Mutating a minibinder against the antitoxin ParD

The target is the antitoxin ParD from Bacteroidales, possibly one domain of it: MGKKNIEKEVPKYTSRLIVRLTPQLHKEIAEYAALCGLTTSAYARKRLEGKYPKQRLTDKEMEALNSLSDARGDIQKLFGFLKGRPLTERENILRSEIFMKRWRTSAEVIMNRMIEIEKYLTQ

The starting design is a helical minibinder of 72 residues: DEEEEEEEDEILRELMLKALEIVPDDMTPEEKENAVLKVFAEGLKGERGRPGYEKLKKLAFIMAATFLEILQ

Modelled complex:
């Protein structure tokens, strides 16, 4: 049973490695770093450590994903309210205009965000 | 258009009510999924040709996917 619960003291990077790169490789590394929200140095260091940093979403993409997550959570709460109830209670809730309106509000957020993402992917 | 939305909501409500009726507790998760998707697909066949059918399909897909999540 390891006790490696504390692996984070932020290290001080006090040593330097200098390498010459082709212009194309330099440009690619800078582009990948920017996509990950990292400086070029930080990205290169992670790759030398054998890591592949995840791409950072743009602010607009992040807002779209957050809106999807919020709307999905709202729908899950509504339908979770149905789980475990007798069939007749579920039918009464589903015939309520209040339930359908709340569901539609969240479902339309999801639908509109899917349309927005589709638009970006086909540009 | 509130009238179009009310019509869509009525259709979606009836699909969900039918799905609740035909999914017995003794089905496996896969059987439940197939039964629910069949209910929605068959119900949507009757709505082909209506104005806004493509929007209705997307809404029905979201409803079915959410319903299947709560069956787990």

The site is mostly helical. It includes hydrophobic target residues such as F79, L94, W103 and M111, charged ones such as R90, E91, R104 and E118, and a loop around Y52. Every structure and outcome here is computed, so nothing said about binding has been measured. Each variant is compared with the template, the best design so far. At first that is the starting design, which cannot be placed on the target with confidence.

What happens with D9->W/E69->L, in the binder's first and third helices? Predicted affinity decreases. Two acidic side chains become hydrophobic, but the binder still has no reliable placement, so no contact explains the drop and neither mutation can be singled out.

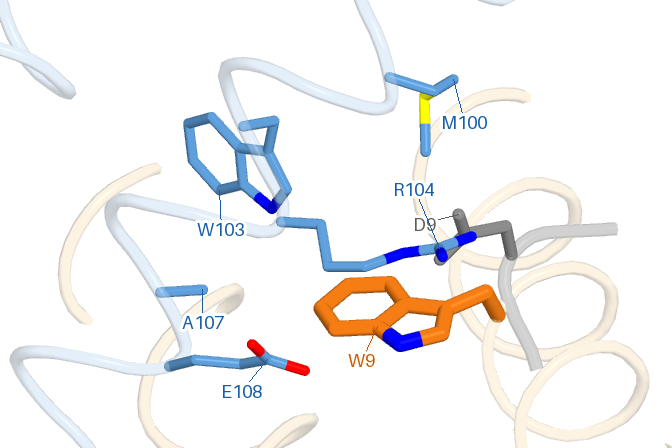
D9->W near target M100, W103 and R104, with the old side chain in gray, the new one in orange and target residues in blue. Only one of the repeated predictions is pictured each time, with dashes for its possible hydrogen bonds; a bond that most other predictions lack is treated as absent in the text.

What does I62->M do in the third helix? Predicted affinity stays about the same. A branched hydrophobic side chain gives way to a more flexible one, and the binding mode remains unresolved. The template keeps I62.

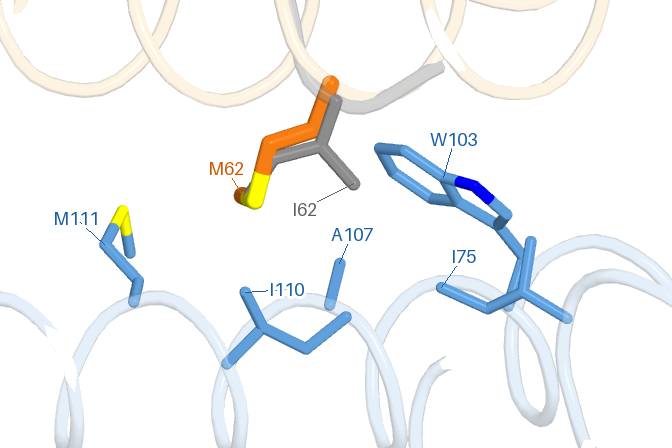
I62->M with target I75, W103, A107, I110 and M111.

How does L17->K/L20->Y fare? This variant is expected to be a weaker binder. Neighbouring turns of the first helix trade their leucines for a charge and a bulky ring. Without a trustworthy pose, the cause stays open.

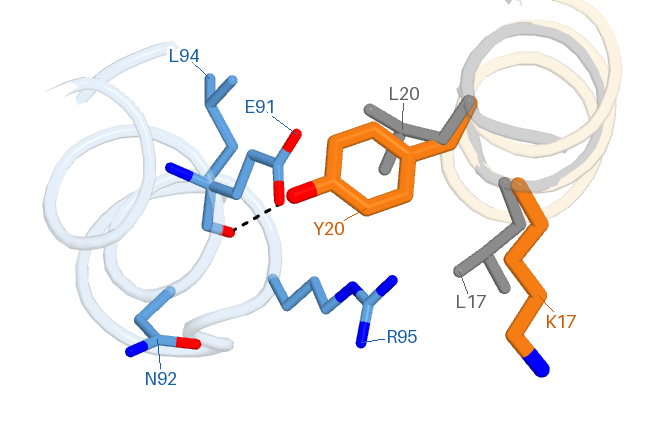
L17->K/L20->Y near target E91, L94 and R95, with the old binder laid onto the new pose.

And E8->K/K58->R? The modelled interaction gets weaker. One mutation reverses a charge in the first helix, while the other preserves a charge in the third. Neither design docks convincingly, and we cannot divide the loss between the mutations.

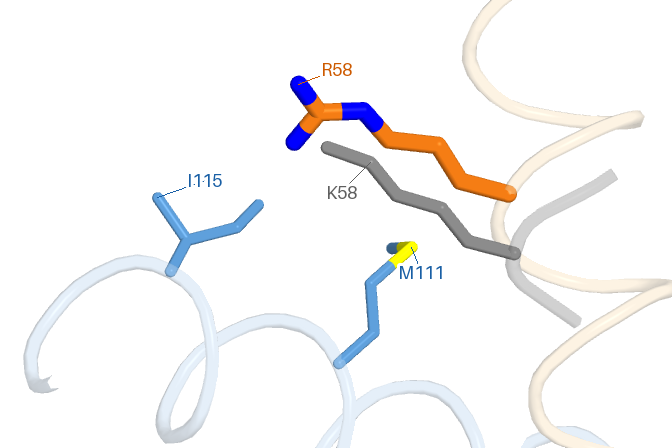
K58->R beside target M111 and I115.

What comes of shortening an acidic side chain in the first helix, E5->D? Predicted affinity hardly moves. A pose does emerge, with D5 resting against target R104 and forming a salt bridge and a backbone hydrogen bond with it. D5 also lies near the like charge of target E108, which may offset that attraction. The mutation is not kept.

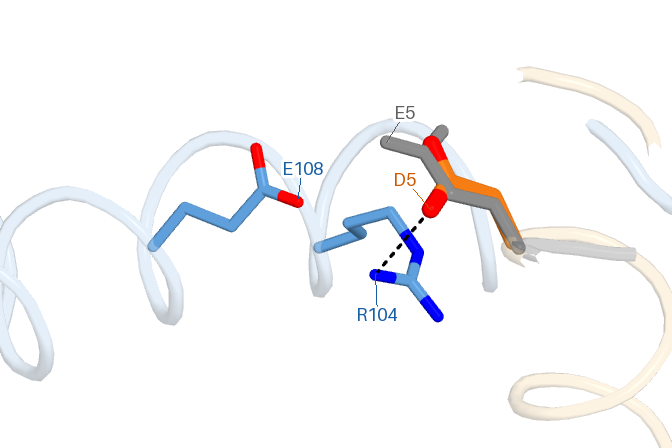
E5->D with target R104 and E108.

What about D9->Y on its own? Predicted affinity falls, and the placement is again uncertain. Both variants with an aromatic residue here have lost ground, which suggests that the small acid suits this position better, though no contact yet shows why.

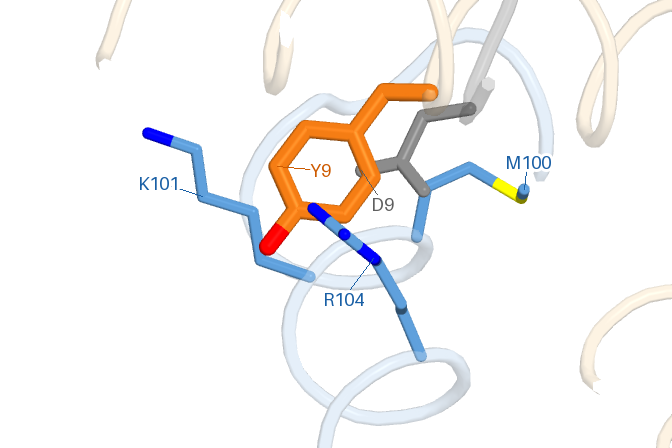
D9->Y near target M100, K101 and R104.

Where does I62->F/F67->R lead? It gives a weaker modelled interaction. The third helix gains a ring at one position and swaps a ring for a charge at another. There is no dependable complex from which to read the reason.

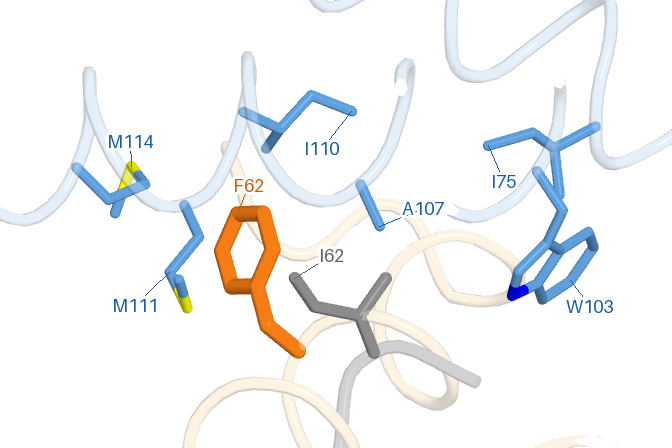
I62->F among target I75, W103, I110, M111 and M114.

How does the third helix take L59->Y? Predicted affinity is essentially unchanged. The binder does settle into a pose, with Y59 lying against target W103, A107, E108 and M111. This largely hydrophobic patch seems to accommodate a ring without rewarding it, and L59 stays.

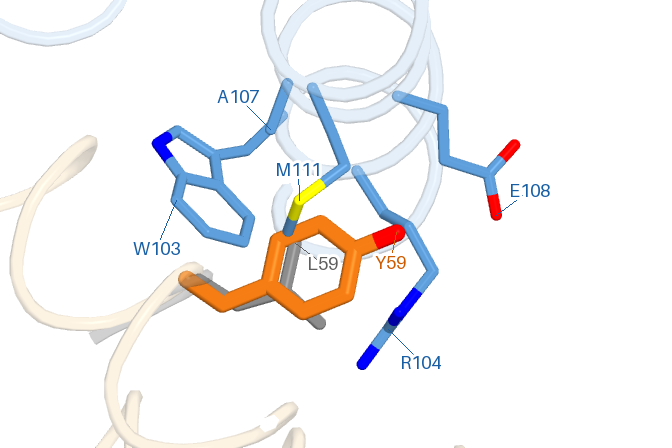
L59->Y with target W103, A107, E108 and M111.

What follows from T66->F, further along that helix? Predicted affinity increases. Where the template has no settled position, the variant docks with F66 nestled among target R72, I75, Q76, F79 and I110. A phenyl ring can cover hydrophobic side chains and the carbon stems of polar ones, so it plausibly supplies an anchor that the small, polar threonine cannot. This variant becomes the template.

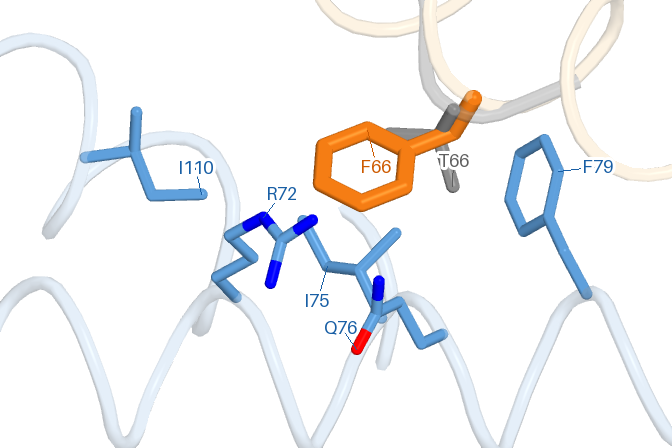
T66->F among target R72, I75, Q76, F79 and I110.

What is the effect of E8->D/F67->Q on this template? The modelled interaction gets weaker. In the template, E8 forms a salt bridge with target R104 and F67 just grazes target F79, whereas the variant loses its defined pose altogether. Aspartate may be too short for the bridge, or F67 may help support the binder's own fold. The pair cannot tell us which matters.

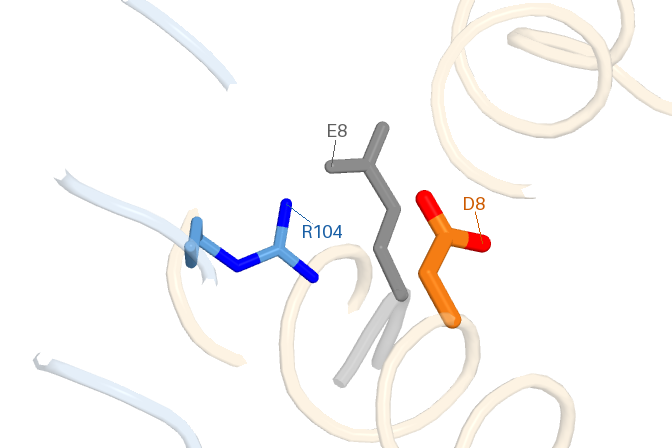
E8->D beside target R104.

How about L17->N/F67->L? Predicted affinity decreases. L17 lies against target E91, L94 and R95, and asparagine replaces that packing with a hydrogen bond to R95. Position 67 exchanges a glancing contact with F79 for one with L94.

The whole pose shifts too. Binder L12, R13 and L20 pick up contacts with target M100, E97 and R95, respectively, but R13 loses its packing and hydrogen bond with L94, and E5 loses its backbone hydrogen bond to R104. The new contacts apparently fail to repay the old, although either mutation could be responsible.

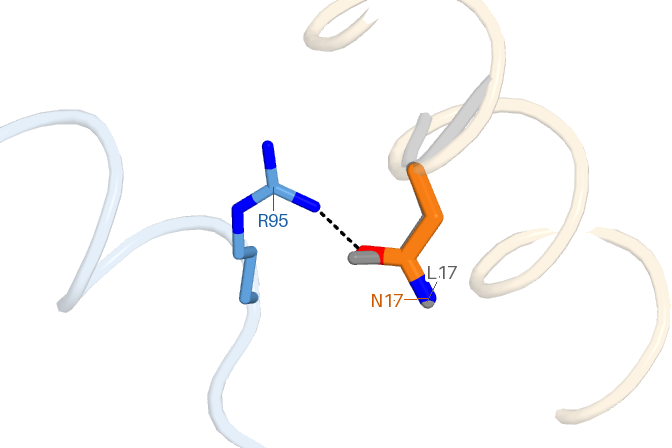
L17->N beside target R95, with the old binder laid onto the new pose.

What does removing one carbon with I70->V do near the end of the third helix? The variant is expected to be a stronger binder. Like isoleucine, valine packs against target F79 and K83, and the residue now adds a backbone hydrogen bond to K83. Further away, binder K58 gains a salt bridge with target E118. The smaller side chain may let the helix seat itself better along its length. V70 joins F66 in the template.

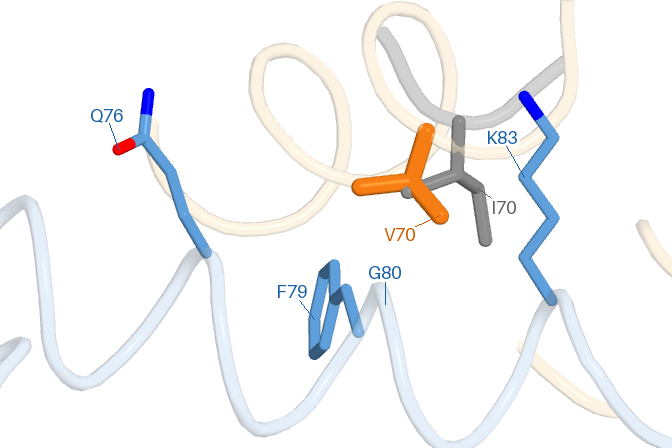
I70->V with target Q76, F79, G80 and K83, the old binder laid onto the new pose.

What happens when the first and third helices each receive an arginine, E21->R/K55->R? Predicted affinity rises. E21 has no lasting contact with the target, while R21 lies against target E91 and forms a salt bridge with it. R55 keeps the lysine's contact with M111 and adds a salt bridge to E108.

Both arginines have positive target neighbours, R95 for R21 and R104 for R55, the latter already close to the lysine. Pairing with the glutamates probably outweighs this repulsion, but the credit belongs to the mutations jointly. Both are carried forward.

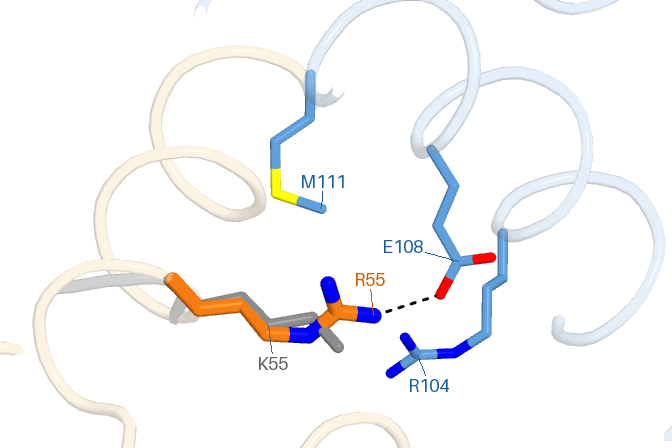
K55->R with target R104, E108 and M111.

How does the template respond to L20->E in the first helix? Predicted affinity falls sharply. Leucine packs against target R90 and L94. Glutamate still touches R90 and even forms a salt bridge with it, but gives up L94. In the second helix, binder N34 loses its contact with target K51 and its hydrogen bonds to the backbone of G50 and Y52.

Contacts gained by F67 with F79 and by V70 with K83 do not make up for this. The likely lesson is that position 20 needs to cover hydrophobic surface, even with an arginine close by.

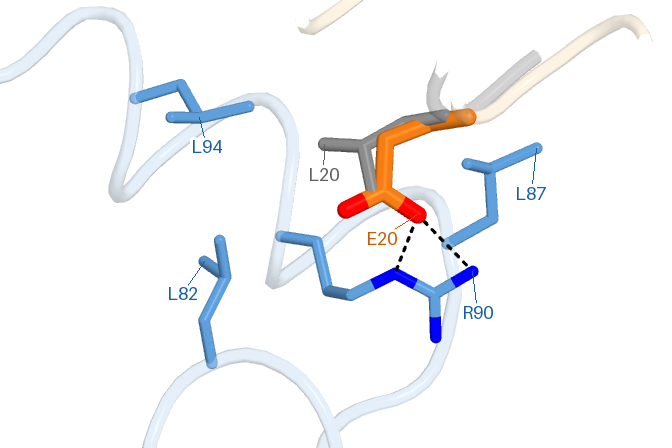
L20->E with target L82, L87, R90 and L94.

And the combination E5->D/L20->E? It is expected to be a far weaker binder than the template. D5 retains the glutamate's contacts with target R104 and adds a salt bridge, still close to E108. E20 pairs with R90 but no longer packs against it or L94. Once more, F67 gains contact with F79 while N34 lets go of the target loop. Since L20->E alone causes a large drop, it probably accounts for this one, and the extra salt bridges bring no rescue.

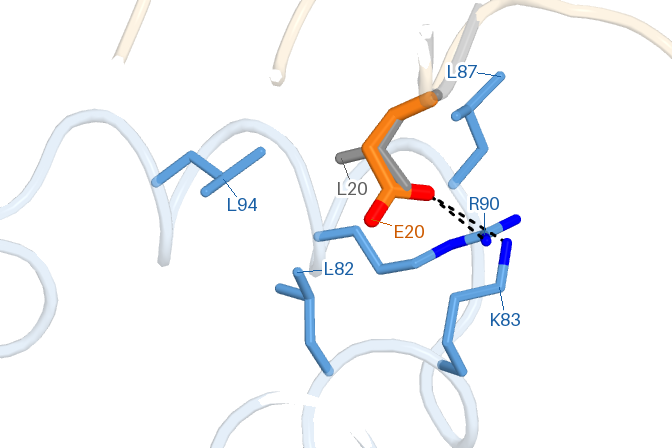
L20->E with target L82, K83, L87, R90 and L94.

What does K58->A do in the third helix? Predicted affinity decreases. Lysine lays its carbon stem against target M111 and I115 and pairs its charged tip with E118, while alanine reaches only M111. The N34 contacts with the target loop disappear here too. Both length and charge appear useful at position 58, and the template keeps its lysine.

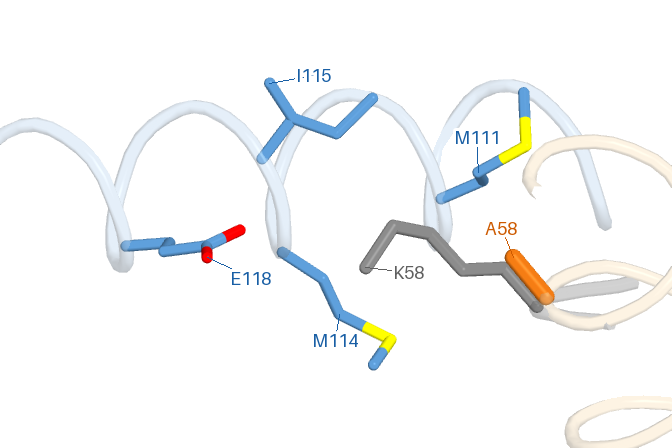
K58->A with target M111, M114, I115 and E118.

The best design overall carries E21->R/K55->R/T66->F/I70->V. It has a confidently modelled interface and a far higher predicted affinity than the starting design.

Its sequence is: DEEEEEEEDEILRELMLKALRIVPDDMTPEEKENAVLKVFAEGLKGERGRPGYERLKKLAFIMAAFFLEVLQ

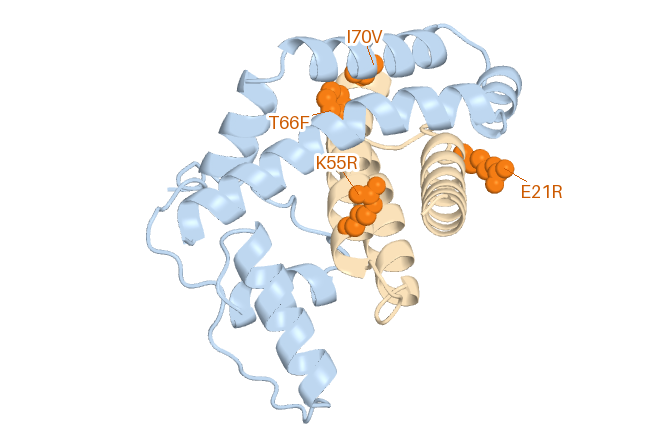
The final complex, with the target in pale blue, the binder in pale orange and the side chains that differ from the start as orange spheres.

So what does this target want from a binder? The predictions favor hydrophobic packing from the first and third helices. In the third, they favor an aromatic ring at binder position 66, against target I75, F79 and I110, and a compact valine at 70, beside F79. Binder L59, I62 and M63 cover the patch around target W103 and M111. In the first helix, M16, L17 and L20 gather around target L94, with the clearest evidence for keeping leucine at 20.

Around this packing, the predictions favor matched charges. Long basic side chains at binder positions 21, 55 and 58 reach target E91, E108 and E118. Binder E8 and D9 pair with target R104, and E69 with R72. In the second helix, N34 hydrogen bonds to the backbone of the target loop at G50 and Y52, a contact lost in several variants with lower predicted affinity.

The predictions argue against an aromatic residue at binder position 9 and against cutting K58 down to alanine. Replacing L17 or F67 also looks unpromising, though these were only changed in pairs with other mutations. Above all, they argue against trading the hydrophobic packing of L20 for a salt bridge.